The target is the surface-adhesin protein E-like domain-containing protein of an unclassified Polaromonas.

Target sequence: MKTLIMLCCLWCHTLAHAGTDWFNIMGDAADESVNTIEVDPTPVSITGDTRIMRVRVSRSQDRANWDGVIYRSYVSEVLFECPQGVARFLSIDYYRVPGWKGEPYLRREYSQTEPRMMQFRDVEPNPHQRIIRAACQTSNIINN

Starting minibinder sequence: EMTKKEELIRLIYEAMYEFEQIMEELREFERENGGSSDAIEILKEILEFYTHILMHVYVHLMR

This is the structural model for those sequences.
């Protein structure tokens, strides 16, 4: 009931924030058996020709990332350099469960001097350029 | 329009991306086949070295 939701609105701010606020690149956030990649269209920050945006991934099974971390899903902050059409991870919050449920159990941060380029394994077609175009089109800076 | 510097940065980015993908495929192959060979280890070392060089050039060009 929508009136009962008014009584619980403080903890159920809206169901729209959980699934409909993210731009879907592939998969389905409600289906834990598939690989899902989504982008938060609300930037964390915008600085000149760059922006930081969140990208989240849920995997159909446990995976090990390049740093040896075992995960089922993660939420990342990604720095997009729009004039160059490139993107690198700033941080990754890893979850042991699919769908970003609960609290992350491990966090990794990456520096400008030892960058980790944004990449996605075992994904066809590879979405990294699609994500870059989408991220760079959601700002006042358009690179096609 | 994209400058020559910007285009070079993008090409370096894509090269690093591809090298990381190859290294990951090699690790998966080793895991599935229960081991490695001298050739695979040498290839991984070469890819790691080139990726490191590309990373330094990328950092230089971005500053």

All structures and changes in binding described here are computed predictions, not laboratory measurements.

In the first trial, I9F+R10D is predicted to render the binder less sticky toward the target. In the starting design, I9 on the binder's first helix rests against target Q84, while R10 only grazes target Q84, G85 and V86. The mutant cannot be placed reliably on the target, so it is unclear whether the larger ring or the reversed charge is responsible. The starting design remains the template, the best design so far and the one to which new mutations are applied.

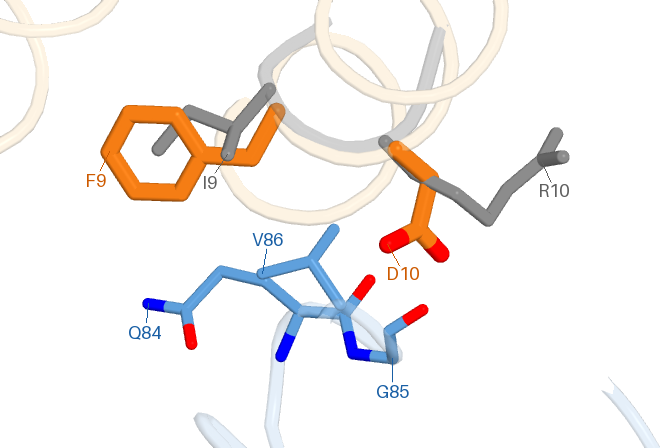
I9F+R10D is laid onto the template's pose near target Q84, G85 and V86, with old side chains in gray, new ones in orange and target residues in blue. The close-ups each come from a single predicted structure, whose polar contacts are dashed; the discussion ignores those that don't recur across predictions.

With R10W+E14D+Y17L applied in trial 2, predicted binding to the target is reduced. In the template, binder E14 hydrogen-bonds to target H128 and Q129. Binder Y17 lies against target M118, Q119 and H128 and hydrogen-bonds to N126 and the F120 backbone. Aspartate has less reach than glutamate, and leucine lacks both ring and hydroxyl. Either change could disturb this patch, as could the bulky tryptophan, but no dependable pose emerges to distinguish them.

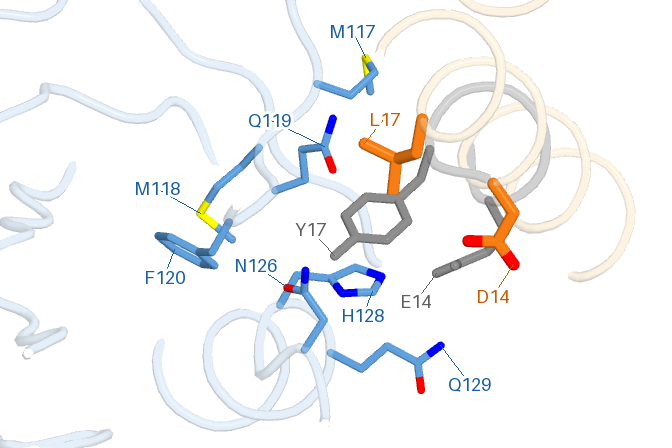
E14D and Y17L are shown with target M118, Q119, F120, N126, H128 and Q129.

E6W+E20D+M62F, in trial 3, is a predicted loss for binding. Binder E6 originally touches target P83 and Q84, E20 forms a salt bridge with target R116, and M62, on the second helix, meets target E81 and Q84. The shorter acid may reach R116 poorly, or the aromatic rings may crowd Q84, although the mutant's placement is too uncertain to tell.

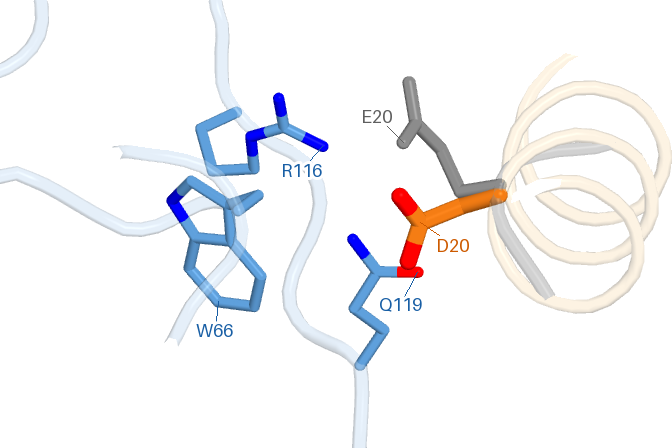
E20D is laid onto the template's pose beside target W66, R116 and Q119.

In trial 4, E20Q+R27H renders the modelled binder stickier toward the target. Binder Q20 gives up the salt bridge to target R116 but stays against that residue and hydrogen-bonds to target Q119 and the M117 backbone. An amide can donate hydrogen bonds as well as accept them, which may suit this loop better than a carboxylate does. Binder R27 had no stable partner, whereas H27 lies along target W66, D67 and G68 and bonds to the W66 backbone. Binder M23, E24 and E28 also gain contacts with target W66, N65 and R63, respectively, while E6 loses its packing on target P83 and Q84, and Y17 its packing on N126. Neither mutation can be credited alone, and both enter the template.

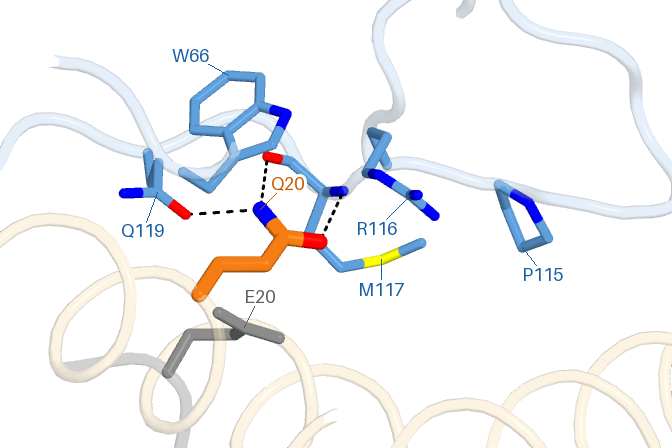
E20Q is shown with target W66, P115, R116, M117 and Q119.

With E18D+Q20R+E28D applied in trial 5, binding is expected to be reduced. Binder E18 has no lasting contact in the template, but E28 forms a salt bridge with target R63 and bonds to the A64 backbone. The mutant has no trustworthy pose; shortening E28 and replacing the newly acquired Q20 amide are both plausible causes.

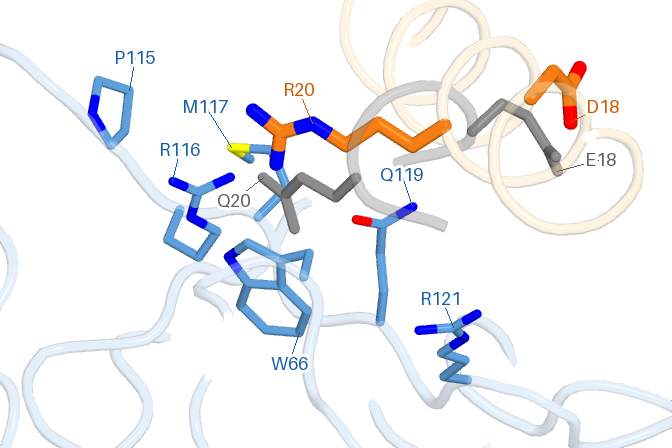
E18D and Q20R are shown with target W66, R116, M117, Q119 and R121.

E24K, in trial 6, is a large predicted loss for binding. In the template, binder E24 sits against target N65 and R121 and hydrogen-bonds to Q119. With lysine there, the binder finds no well-defined position. Lysine cannot accept a hydrogen bond as the carboxylate does, and its positive charge is probably unwelcome beside target R121.

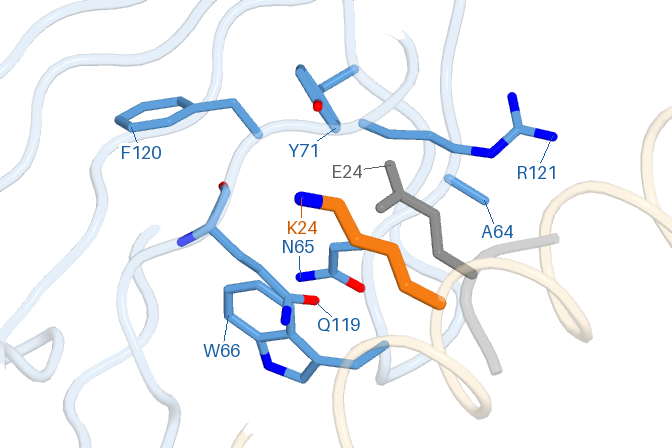
E24K is shown with target N65, W66, Q119 and R121.

In trial 7, E6R+H27R+E28K is computed to render the binder much less sticky. Binder E6 by now only brushes target P83, but the other mutations remove the histidine from the target's W66 loop and put a positive charge where E28 paired with target R63. Lost fit and charge repulsion are reasonable inferences, though no reliable complex supports them. The template is unchanged.

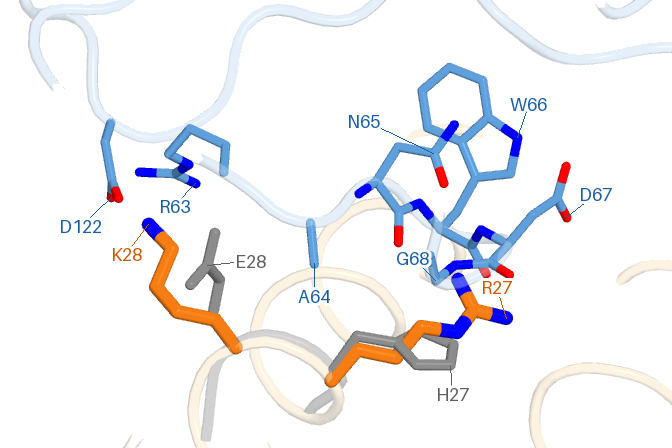
H27R and E28K are laid onto the template's pose near target R63, A64, W66, D67 and G68.

With Y13D applied in trial 8, modelled binding is reduced. Binder Y13 covers target V86 and M117, whereas D13 reaches only V86. The hydrogen bonds from binder E14 to target Q129 and from binder Q20 to target Q119 also disappear. A small charged side chain appears to be a poor substitute for an aromatic ring on this hydrophobic patch, and tyrosine is retained.

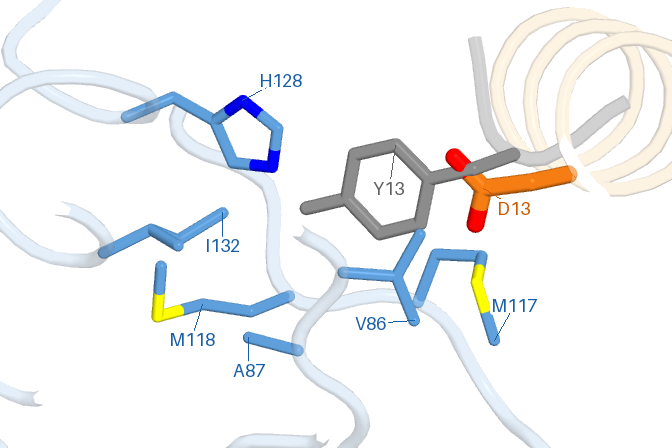
Y13D is shown with target V86, A87, M117, M118, H128 and I132.

I9V+Q20I, in trial 9, is a large computed loss for binding. Valine trims the binder side chain that touches target Q84, and isoleucine cannot reproduce the hydrogen bonds of Q20 to target M117 and Q119. The latter seems the more disruptive change, but the mutations are not separated and the resulting pose is uncertain.

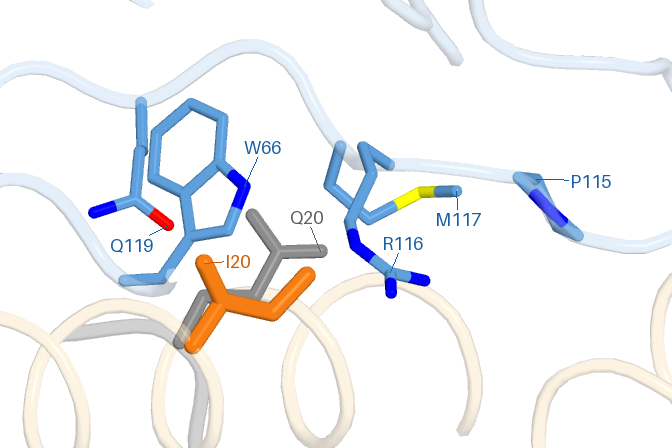
Q20I is laid onto the template's pose beside target W66, R116, M117 and Q119.

In trial 10, Q21S is predicted to render the binder much stickier toward the target. Its own contacts do not explain this, since glutamine and serine alike only skim target Q119 and R121. The gains occur elsewhere: binder Q20 now meets target W66, H27 bonds to the target G68 backbone, and Y58 settles against target M117. The smaller residue may let the helix seat more closely. Q21S is carried into the template.

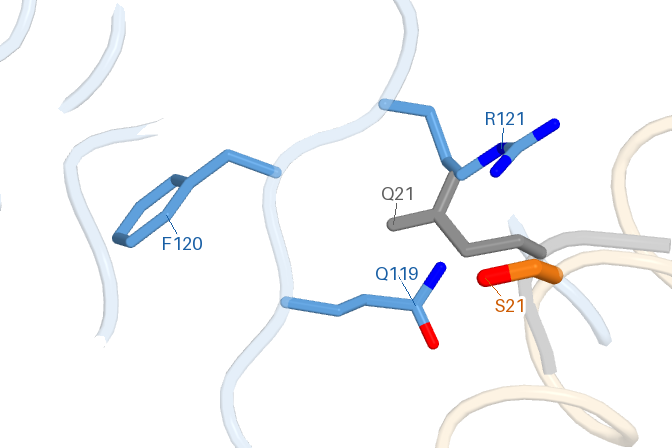
Q21S is shown with target Q119, F120 and R121.

With E24N applied in trial 11, predicted binding is sharply reduced. Binder E24 now nestles against target N65, W66 and R121 while bonding to Q119, and the asparagine mutant yields no credible pose. Because a neutral replacement also fares badly, repulsion alone is unlikely to account for E24K. The site seems to require glutamate's reach, its negative charge or both.

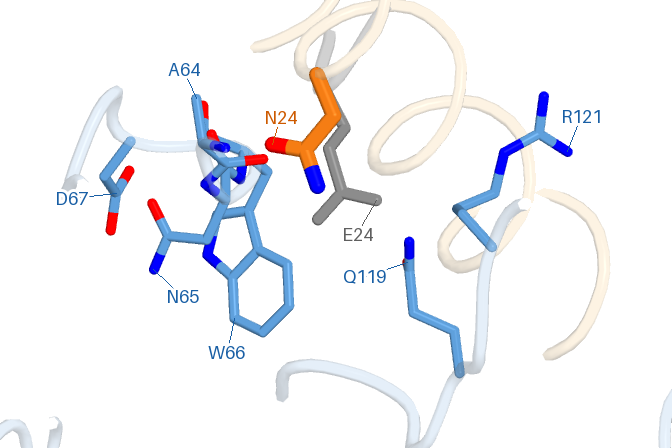
E24N is laid onto the template's pose near target N65, W66, Q119 and R121.

E24Y+E28N+M55F, in trial 12, is a large predicted loss for binding. Binder Y24 keeps glutamate's neighbours but hydrogen-bonds to the target A64 backbone instead of Q119. Binder N28 lets go of target R63 and A64. At binder position 55, methionine lay on target E114, P115 and R116, whereas phenylalanine meets R88, Q112, P115 and M117. New backbone hydrogen bonds appear elsewhere, but binder Q20 and M23 leave target W66, and Y17 leaves target M118. The added contacts apparently fail to offset the loss of the glutamates and this packing, and the template stands.

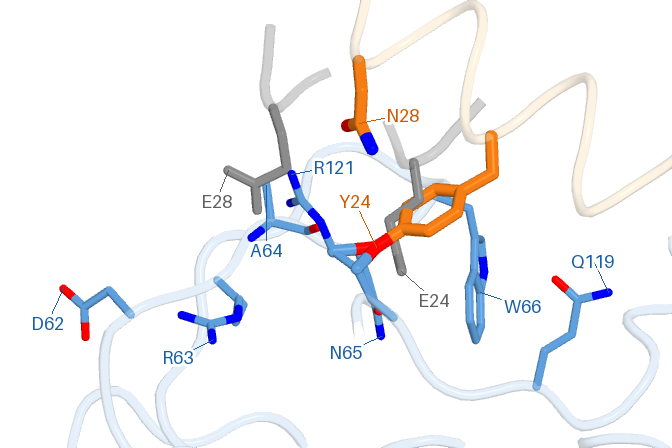
E24Y and E28N are shown with target R63, A64, N65, W66, Q119 and R121.

In trial 13, Q20R on its own renders the modelled binder far less sticky. Binder Q20 fits among target W66, R116 and M117 and bonds to Q119 and the M117 backbone, whereas the arginine mutant cannot be positioned with confidence. Arginine is probably too long for the space and would bring a like charge near target R116. This mutation may have been enough to cause the decline in trial 5.

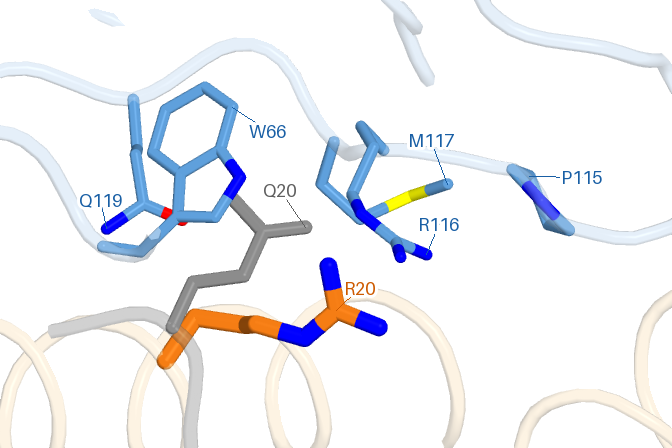
Q20R is shown with target W66, P115, R116, M117 and Q119.

With F29K+M55Q+R63K applied to the binder in trial 14, predicted binding is enhanced. Binder positions 29 and 63 make no persistent contact before or after. Binder Q55 keeps methionine's packing on target E114 and P115, drops that on R116, and adds a hydrogen bond to the P115 backbone. This bond is the most visible explanation, although indirect effects of the lysines cannot be excluded. All three mutations join the template.

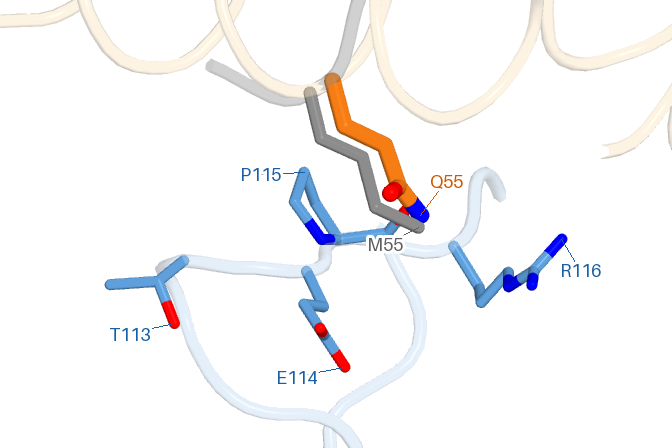
M55Q is shown with target T113, E114, P115 and R116.

R31A, in trial 15, is approximately binding-neutral in the prediction. Binder R31 touches target D62 and I70 and bonds to the D62 backbone, and alanine retains none of this. These contacts at the edge of the interface therefore seem to contribute little. With no clear gain, the template keeps R31.

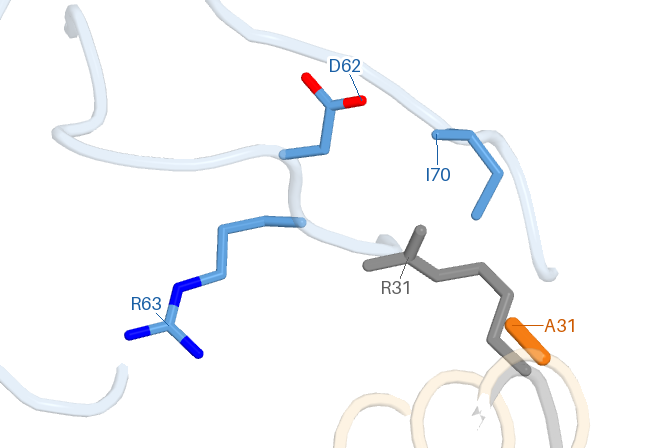
R31A is shown with target D62, R63 and I70.

In trial 16, E25R+Q55I+Y58E is expected to render the binder much less sticky. Binder E25 scarcely reached target R121, but R25 presses a like charge against it. Binder I55 still touches target P115 but loses the backbone bond and the contact with E114. Binder E58 forms a salt bridge with target R88 in place of tyrosine's packing on V86, P115 and M117. Nearby, binder I9 leaves target Q84, and Y13 moves onto Q84 while losing its hold on target A87 and M118. Any of the mutations could contribute, and the new salt bridge evidently does not compensate.

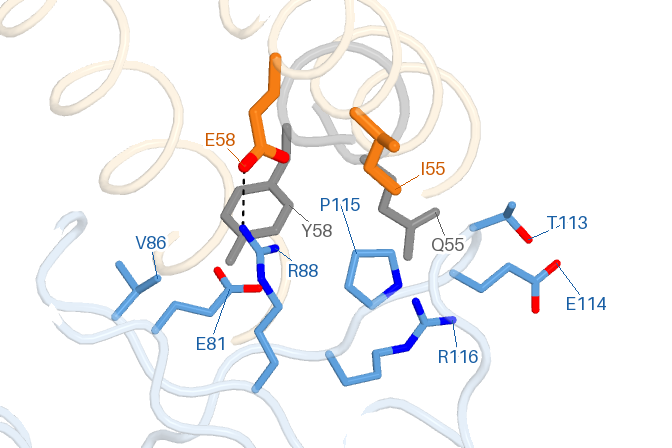
Q55I and Y58E are shown with target V86, R88, E114 and P115.

The best design overall is the template from trial 14, which carries E20Q+Q21S+R27H+F29K+M55Q+R63K. It is predicted to bind far better than the starting design, and its interface is modelled with confidence.

Final sequence: EMTKKEELIRLIYEAMYEFQSIMEELHEKERENGGSSDAIEILKEILEFYTHILQHVYVHLMK

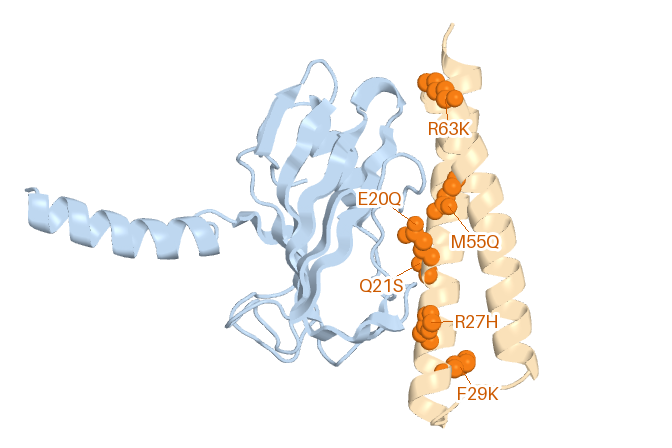
The final complex is shown with the target in pale blue, the binder in pale orange and the side chains that differ from the start as orange spheres.

The predictions favor a binder whose first helix combines aromatic packing with hydrogen bonds to the target's loops. They prefer tyrosine at binder position 13, over target V86 and M117, and a neutral amide at 20, bonded to the target M117 backbone. They also prefer a small serine at 21 and glutamate at 24, beside target Q119 and R121. Single mutations support each of these choices. Combined mutations give less direct support to binder E14 and Y17 near target H128, histidine at 27 on the target's W66 loop, and glutamate at 28 beside target R63. The same holds on the second helix for glutamine at 55 and tyrosine at 58, around target P115. Binder position 31 tolerates alanine.

The predictions disfavor positive charge at binder positions 20 and 24, and probably at 25 and 28, all of which face target arginines. They also weigh against acids in place of the tyrosines that cover target V86 and M117, and against shorter or nonpolar replacements for the central side chains that hydrogen-bond to the target.